Antibody Fv variants against sporulation protein YqfC

The starting design is an antibody Fv whose heavy and light chains both rest against YqfC, a sporulation protein from Bacillota. Nothing here rests on measurement: the structures and outcomes are all computed.

Target sequence, possibly a single domain of the protein: MGKGRMILQRLADGADLSAEPLPGQPIVEIAGDRRVLIENHFGVKEYSREKIGVKVKYGLVCVCGCNLELIRMTKEQLIISGRIDAVTLIRRG

Starting design: VH: QVQLQESGAGLVKPSETLSLTCGVAGGSINDFFLSWIRQPPGKGLEWIGEIFLADYTFYNPSLKSRVTISVDTSKSQFSLKLSSVTAADTAVYYCARDDWYEDSIIYFAYWGQGTLVTVSS VL: DIQMTQSPSILSASVGDRVTITCRASQSVRNFLAWYQQKPGKAPTLVIYDASRLASGVPSRFSGTESGTEFTLTISSLQPDDFATYYCQQYFDYLPTFGQGTKLEIK

Here is the predicted structure of the unmutated complex.
């Protein structure tokens, strides 16, 4: 069970929200200005120290900043560290 | 029904630009990642690049200096231009589209029928 | 770049046979792997995605498995329609790459 899916389930239960609003959609967690965790990703499309683009079901998640590094990449999670200046959600039309 | 169809000149002279267009039916062109893939005769498949939302392009590093992929949304078409061609660029060229299913993405879900481009002096 | 190496290059088999085609990745691609079938003069068509999940409309005699960096496509009872060339393809990183192909021929 992915951490992001568990968090969404707890919020849905407590807020009386509809179940399963995000089948296969990513969960993006921004920790301070130093880390971004992405769950339910479909690989990295772009990788540099200034920009990391991650394919997700709705399109792309683009992380911009300085000294960016992929510190973990598994089927379940992708973790980016560095100075995080922006996280942009780029959606299919 | 999802349909992709390549069109363009089948013969290109060395050093000139190869130019192909893919018509996309069965969904909005901006909903999908749209790719070009080629297959030299009797050989395997090589991804050339892709475009998303008419603006986000991603190219095979081996071809990046020579490749441009673009979209004409009004015609529901996307195009490939490959400059400075040689005989090594002779191949069947396919366009392809991604899709999603349940909790996953299918990278090359639908393919055009392919068009042979020959580079010959 | 992630290189995908298929074996065998050519496989001769008879209708009813169980056949296995292997694809090895040069580094981990997790389960971001697809298998395609291509008949002469036609475009590839999807058979398996996510290493083991059947594409829509694909017969259940097809199956995919993974172990580390090694992936297999199995056809449990070969049918006449299955003679084709098969390609694996990884989509883990920014550069999708294909195996060189396995031609499955009638014996």

Residues are numbered sequentially along each chain, not by an antibody scheme. Heavy-chain Phe33, Phe52, Tyr56 and Phe58 gather around target Leu60. Heavy-chain Glu50 forms a salt bridge with target Lys45, and heavy-chain Asp98 pairs with target Lys55 and Arg92. The light chain meets target His41, Phe42, Val44 and Lys45, along with the stretch from Met73 to Lys75. Each mutant is made from, and compared with, the working design, meaning the best design so far.

Heavy-chain Phe52Glu + light-chain Arg30Lys would impair predicted recognition of the target. True?

Result: True; recognition is predicted to be greatly impaired. Heavy-chain Phe52 lies against target Gly59, Leu60, Arg91 and Arg92, while light-chain Arg30 hydrogen-bonds to the backbone of target Met73 and touches Thr74. The mutant cannot be placed reliably on the target. A carboxylate may be a poor replacement for a ring on this partly nonpolar patch, but the two substitutions cannot be judged separately here.

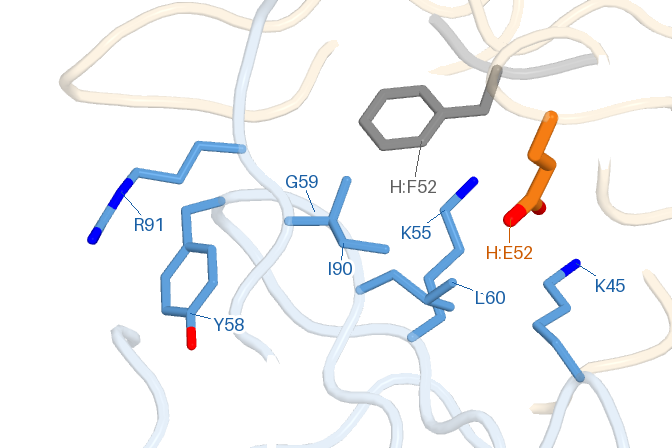
Heavy-chain Phe52Glu near target Gly59, Leu60 and Arg91, with the old side chain gray, the new one orange and target residues blue. Each close-up shows one of several predicted models, with close polar atoms joined by dashes; the text counts only contacts that most of the models share.

Does heavy-chain Tyr56Val + heavy-chain Asp98Tyr + light-chain Tyr94Phe improve predicted affinity for the target?

Result: No, predicted affinity drops sharply. In the working design, heavy-chain Tyr56 covers target Leu60 and Ile90, heavy-chain Asp98 bridges target Lys55 and Arg92, and light-chain Tyr94 meets target Val44 and Lys45. The mutant has no dependable modelled arrangement. Losing the acid or shrinking the cover over target Leu60 could each contribute.

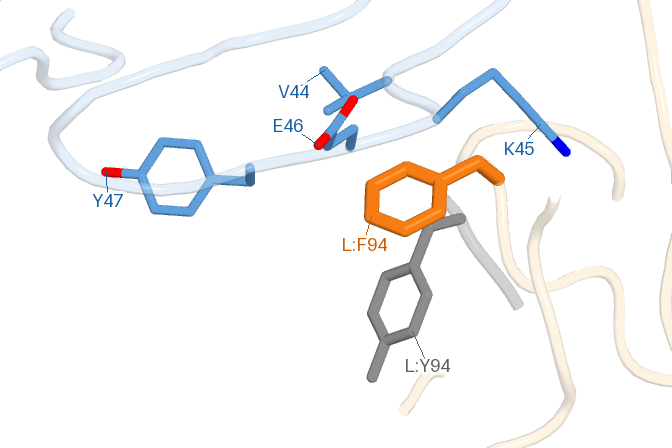
Light-chain Tyr94Phe, laid onto the earlier design's pose, beside target Val44 and Lys45.

Does the light-chain Tyr94Pro mutant retain, exceed or fall short of the working design's predicted binding?

Result: It exceeds it in the prediction and becomes the working design. The tyrosine makes a backbone-to-backbone hydrogen bond with target Val44 and leans on Lys45. Proline gives up that bond but fits against both residues, and light-chain Phe32 gains contact with target Gly43. Because proline restricts the backbone, it may hold this loop in a shape that suits the surface.

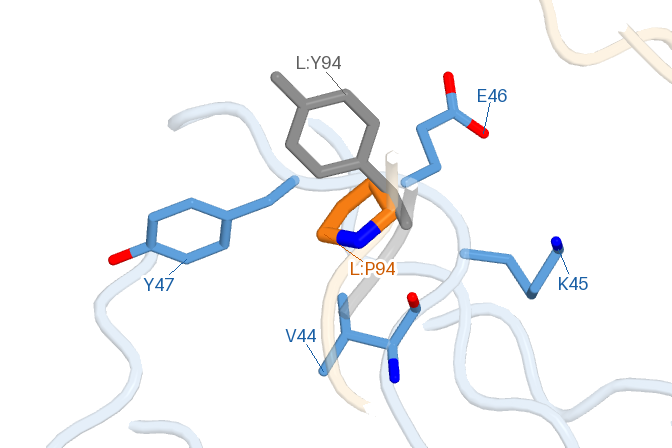
Light-chain Tyr94Pro beside target Val44 and Lys45.

Would heavy-chain Phe52Trp + Ile105Val + Tyr107Asn be expected to bind more weakly than the working design, or more strongly?

Result: Much more weakly, by prediction. Heavy-chain Phe52 sits on the patch around target Leu60, heavy-chain Ile105 touches target Phe42, Lys55 and Lys57, and heavy-chain Tyr107 hydrogen-bonds to target Lys45. Enlarging one side chain while shortening the others may spoil the fit, but the mutant's placement is too uncertain to show how.

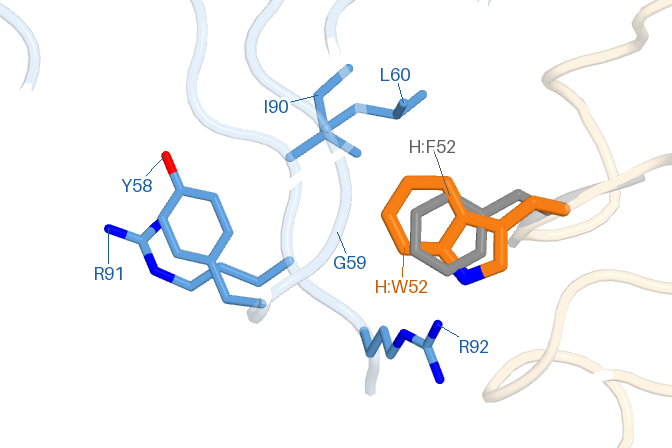
Heavy-chain Phe52Trp near target Gly59, Leu60, Ile90 and Arg92.

Heavy-chain Phe52Ile + heavy-chain Asp103Phe + light-chain Tyr91Val would impair predicted recognition. True?

Result: True; computed recognition suffers badly. Besides the ring of heavy-chain Phe52, this replaces heavy-chain Asp103, which rests on target Pro23, and light-chain Tyr91, which grazes target Phe42 and Gly43. No trustworthy complex emerges. Glutamate, tryptophan and isoleucine at heavy-chain 52 all appear in poor mutants, suggesting a preference for phenylalanine, although none is tested alone.

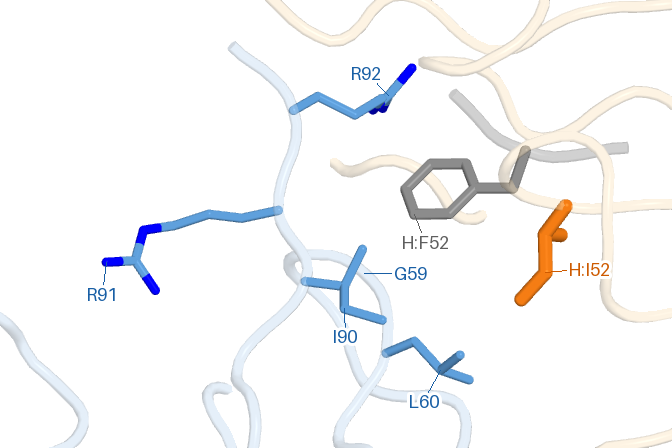
Heavy-chain Phe52Ile near target Gly59, Leu60, Ile90 and Arg92.

Can you tell whether light-chain Arg30Lys alone improves predicted affinity?

Result: It does not; predicted affinity falls steeply. In the working design the arginine lies against target Thr74 and Lys75, and lysine keeps both the contacts and the positive charge. The contacts do not explain so large a loss.

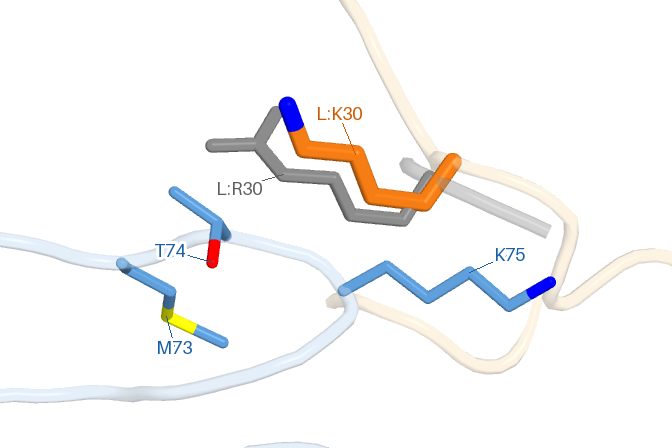
Light-chain Arg30Lys beside target Met73, Thr74 and Lys75.

Is the working design's predicted binding retained, exceeded or reduced with heavy-chain Tyr107Phe?

Result: Predicted binding is greatly reduced. Both rings touch target Lys55, but phenylalanine lacks the hydroxyl that hydrogen-bonds to target Lys45. Since that group is the only difference, the likely lesson is that this lysine needs a polar partner within reach.

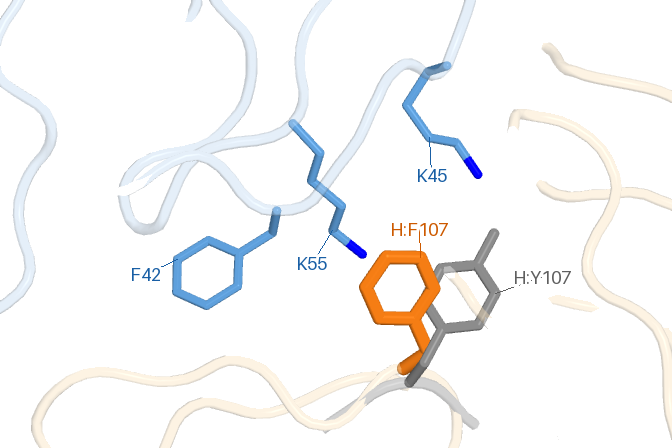
Heavy-chain Tyr107Phe among target Phe42, Lys45 and Lys55.

Would heavy-chain Tyr107Glu + light-chain Phe92Met + light-chain Asp93Trp make modelled binding weaker or stronger?

Result: Stronger, the prediction says, and all three substitutions enter the working design. At heavy-chain 107, the hydrogen bond to target Lys45 becomes a salt bridge. Light-chain Met92 keeps the backbone hydrogen bond with target Val44 and the contact with Met73, while also reaching target His41 and Gly43. Light-chain Asp93 only brushes target Val44, whereas tryptophan settles on target Leu70 and Met73.

Elsewhere, heavy-chain Trp100 trades target Arg92 for Gly24 and Phe42, and heavy-chain Tyr56 and Phe58 lose touch with target Leu60. Both charge pairing and the added nonpolar contact are plausible contributors, but no single substitution can take the credit.

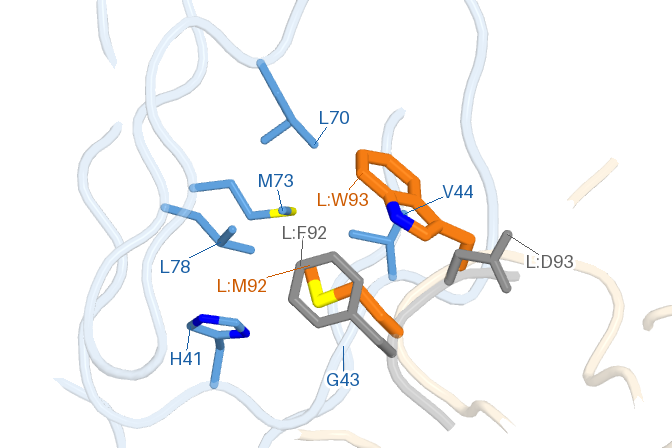
Light-chain Phe92Met + Asp93Trp near target His41, Val44, Leu70 and Met73.

Heavy-chain Tyr101Asp + light-chain Arg30Gly would impair predicted recognition. True?

Result: Not true; recognition is predicted to improve, and the pair is carried forward. Heavy-chain Tyr101 has no consistent contact, while the aspartate hydrogen-bonds through its backbone to target Lys57. Light-chain Arg30 rests on target Met73 and Thr74, while glycine merely skims Lys75.

Heavy-chain Asp31, Tyr56 and Phe58 gain contacts with target Gly93, Leu60 and Glu46 respectively, and heavy-chain Trp100 and Ile105 lose some of theirs. Both substitutions make the binder more negative, which may suit this lysine-rich site, though their separate effects are unknown.

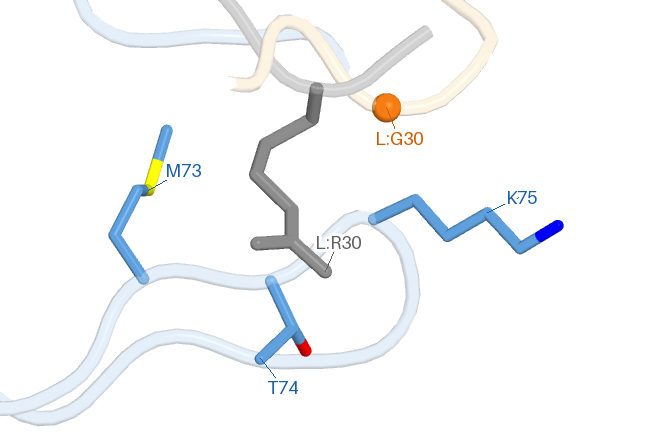
Light-chain Arg30Gly beside target Met73, Thr74 and Lys75.

Does heavy-chain Asp31Leu improve the binder's predicted affinity?

Result: No, predicted affinity holds steady, and the working design stays as it is. Leucine loses the aspartate's hydrogen bond to the backbone of target Gly93, but keeps its own backbone bond to target Arg92 and now lies along that residue. The new contact may offset the lost one.

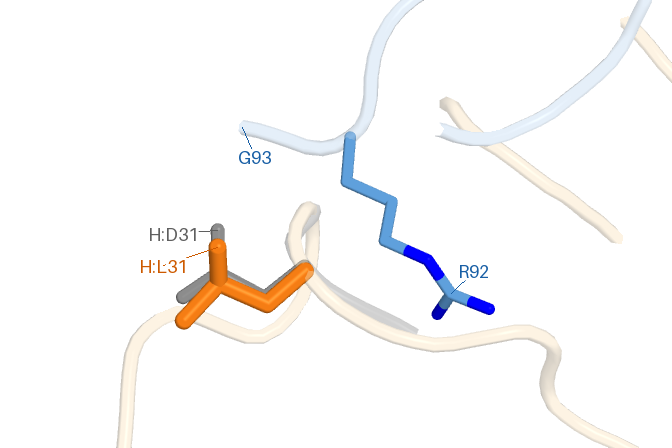
Heavy-chain Asp31Leu beside target Arg92 and Gly93.

Does heavy-chain Glu102Gln retain, exceed or fall short of the working design's predicted binding?

Result: It roughly retains the predicted binding and is not adopted. Contact with target Pro23 disappears, but the backbone hydrogen bond to target Lys57 remains. That bond needs no side-chain charge, which may be why a neutral amide serves as well as the acid.

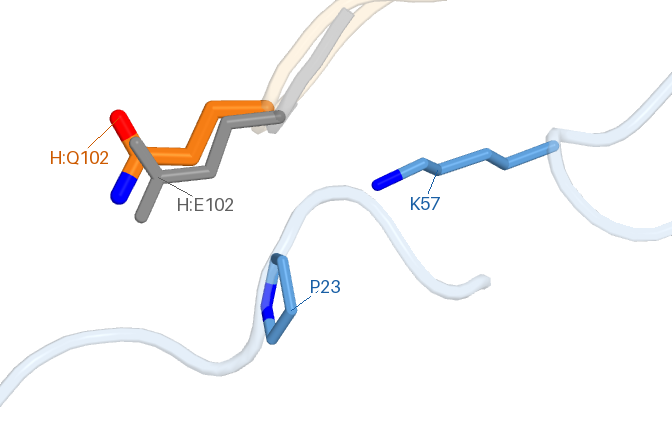
Heavy-chain Glu102Gln near target Pro23 and Lys57.

Would heavy-chain Phe58Leu + Glu102Ile be expected to bind more weakly or more strongly?

Result: Probably neither; computed binding is about equal, and the working design is unchanged. Heavy-chain Leu58 still touches target Lys45 and Glu46 but no longer reaches Leu60. Heavy-chain Ile102 preserves both the contact with target Pro23 and the backbone bond to Lys57, again suggesting that the backbone matters more here than the side chain.

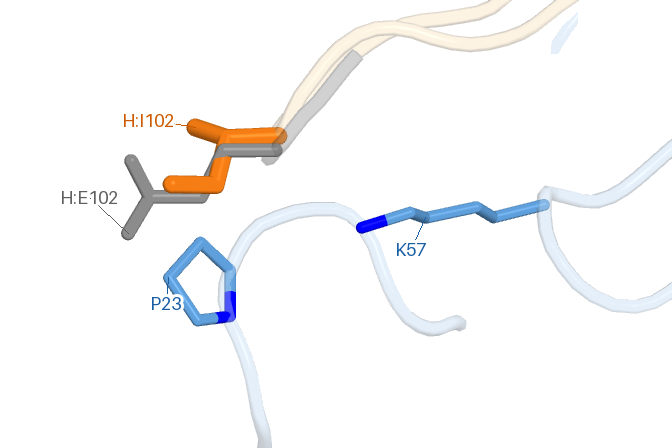
Heavy-chain Glu102Ile near target Pro23 and Lys57.

Light-chain Met92Tyr + Trp93Gly + Pro94Tyr would impair predicted recognition. True?

Result: True; predicted recognition is impaired. Light-chain Tyr92 keeps the backbone bond with target Val44 and adds a hydrogen bond to the backbone of Met73, but loses Thr74. Light-chain Tyr94 regains its backbone bond with target Val44 and loses Glu46. Glycine at light-chain 93 gives up the tryptophan's contact with target Met73. Lost packing and a more flexible loop may outweigh the new hydrogen bonds, although the substitutions are not separated here.

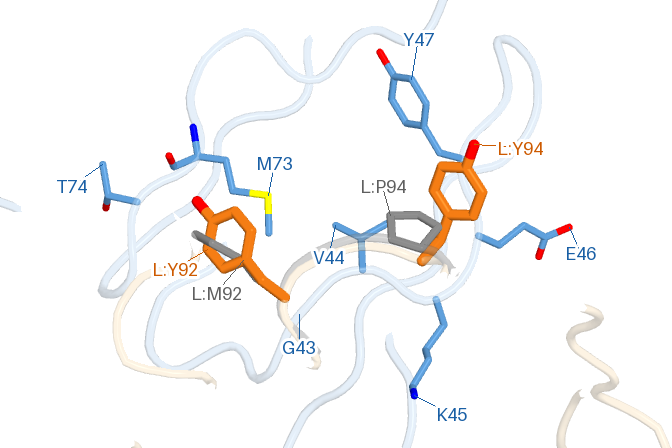
Light-chain Met92Tyr + Pro94Tyr near target Val44, Lys45 and Met73.

Can you tell whether light-chain Trp93Phe improves predicted affinity?

Result: It does not; predicted affinity is about level, so tryptophan stays. Either ring rests on target Met73. Methionine generally sits well against aromatic faces, and the smaller ring appears to be enough.

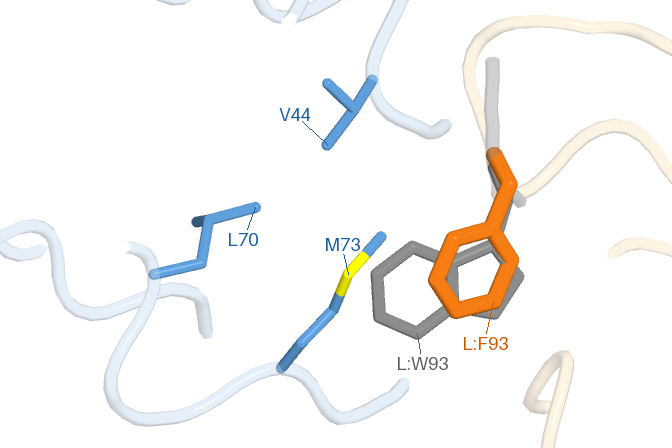
Light-chain Trp93Phe near target Val44, Leu70 and Met73.

Does heavy-chain Asp98Tyr match, exceed or fall short of the working design's predicted binding?

Result: It falls far short in the prediction. Aspartate forms salt bridges with target Lys55 and Arg92, whereas tyrosine only leans on Lys55. Heavy-chain Asn30 and Asp31 also lose their hydrogen bonds to target Gly93. New packing nearby, including heavy-chain Leu53 against target Arg92, apparently cannot replace an acid placed between two positive groups.

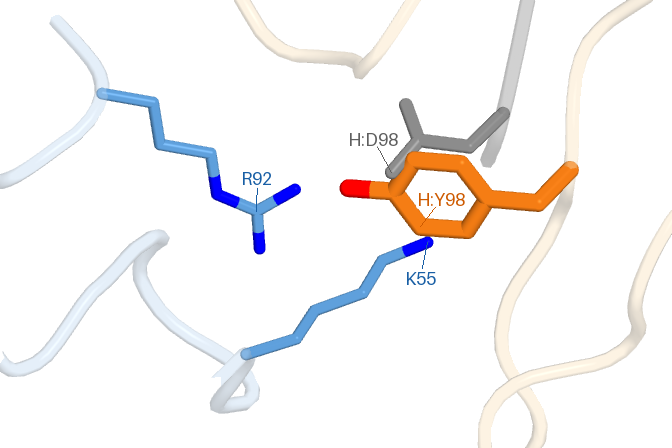
Heavy-chain Asp98Tyr beside target Lys55 and Arg92.

Would heavy-chain Phe33Gln + Trp100Tyr make modelled binding weaker or stronger?

Result: Much weaker, by prediction. Heavy-chain Phe33 spans target Lys55, Gly59, Leu60 and Arg92, and glutamine exchanges that packing for hydrogen bonds to target Lys45 and Lys55. Heavy-chain Tyr100 keeps the tryptophan's contact with target Arg92 but loses Lys57. Heavy-chain Asn30 and Phe52 also part from target Gly93 and Ile90 respectively. Reduced aromatic coverage is a reasonable explanation, with either substitution or both responsible.

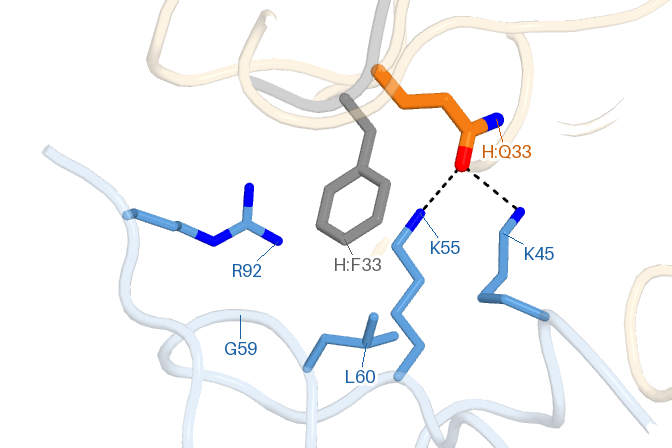
Heavy-chain Phe33Gln among target Lys45, Lys55, Gly59, Leu60 and Arg92.

The best design of the series carries heavy-chain Tyr101Asp + Tyr107Glu and light-chain Arg30Gly + Phe92Met + Asp93Trp + Tyr94Pro. It ranks far above the start in predicted binding, and its interface is modelled with confidence.

Final design: VH: QVQLQESGAGLVKPSETLSLTCGVAGGSINDFFLSWIRQPPGKGLEWIGEIFLADYTFYNPSLKSRVTISVDTSKSQFSLKLSSVTAADTAVYYCARDDWDEDSIIEFAYWGQGTLVTVSS VL: DIQMTQSPSILSASVGDRVTITCRASQSVGNFLAWYQQKPGKAPTLVIYDASRLASGVPSRFSGTESGTEFTLTISSLQPDDFATYYCQQYMWPLPTFGQGTKLEIK

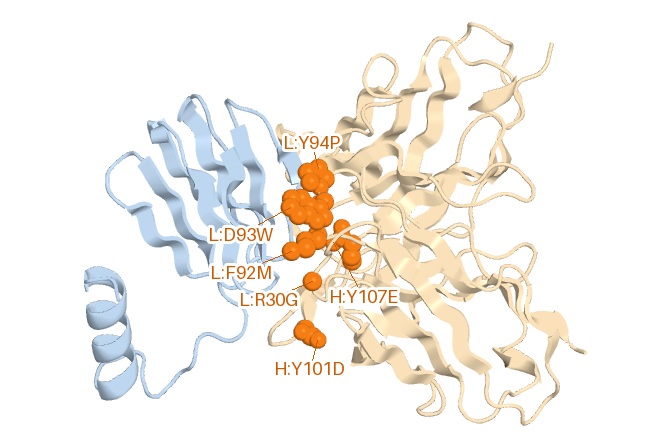
The whole final complex, with the target pale blue, the binder pale orange and the side chains that differ from the start as orange spheres.

Against YqfC, the predictions favor acids facing the target's basic residues: heavy-chain Asp98 between target Lys55 and Arg92, and heavy-chain Glu107 pairing with target Lys45 and Lys55, joined at Lys45 by the unvaried heavy-chain Glu50. They also favor aromatic heavy-chain Phe33, Phe52 and Tyr56 around target Leu60, and heavy-chain Trp100 against target Lys57 and Arg92, though that evidence comes from combined substitutions. On the light chain, they favor proline at 94, with Met92 and either tryptophan or phenylalanine at 93 covering target Met73. Glycine at light-chain 30 does well together with aspartate at heavy-chain 101.

Heavy-chain 31 and 102, which bond through their backbones, tolerate the other side chains tried, and heavy-chain 58 appears to accept leucine. The predictions argue against tyrosine in place of the acid at heavy-chain 98, phenylalanine at heavy-chain 107 and lysine at light-chain 30. Less directly, they also discourage replacing heavy-chain Phe52 or giving up aromatic packing in return for extra hydrogen bonds.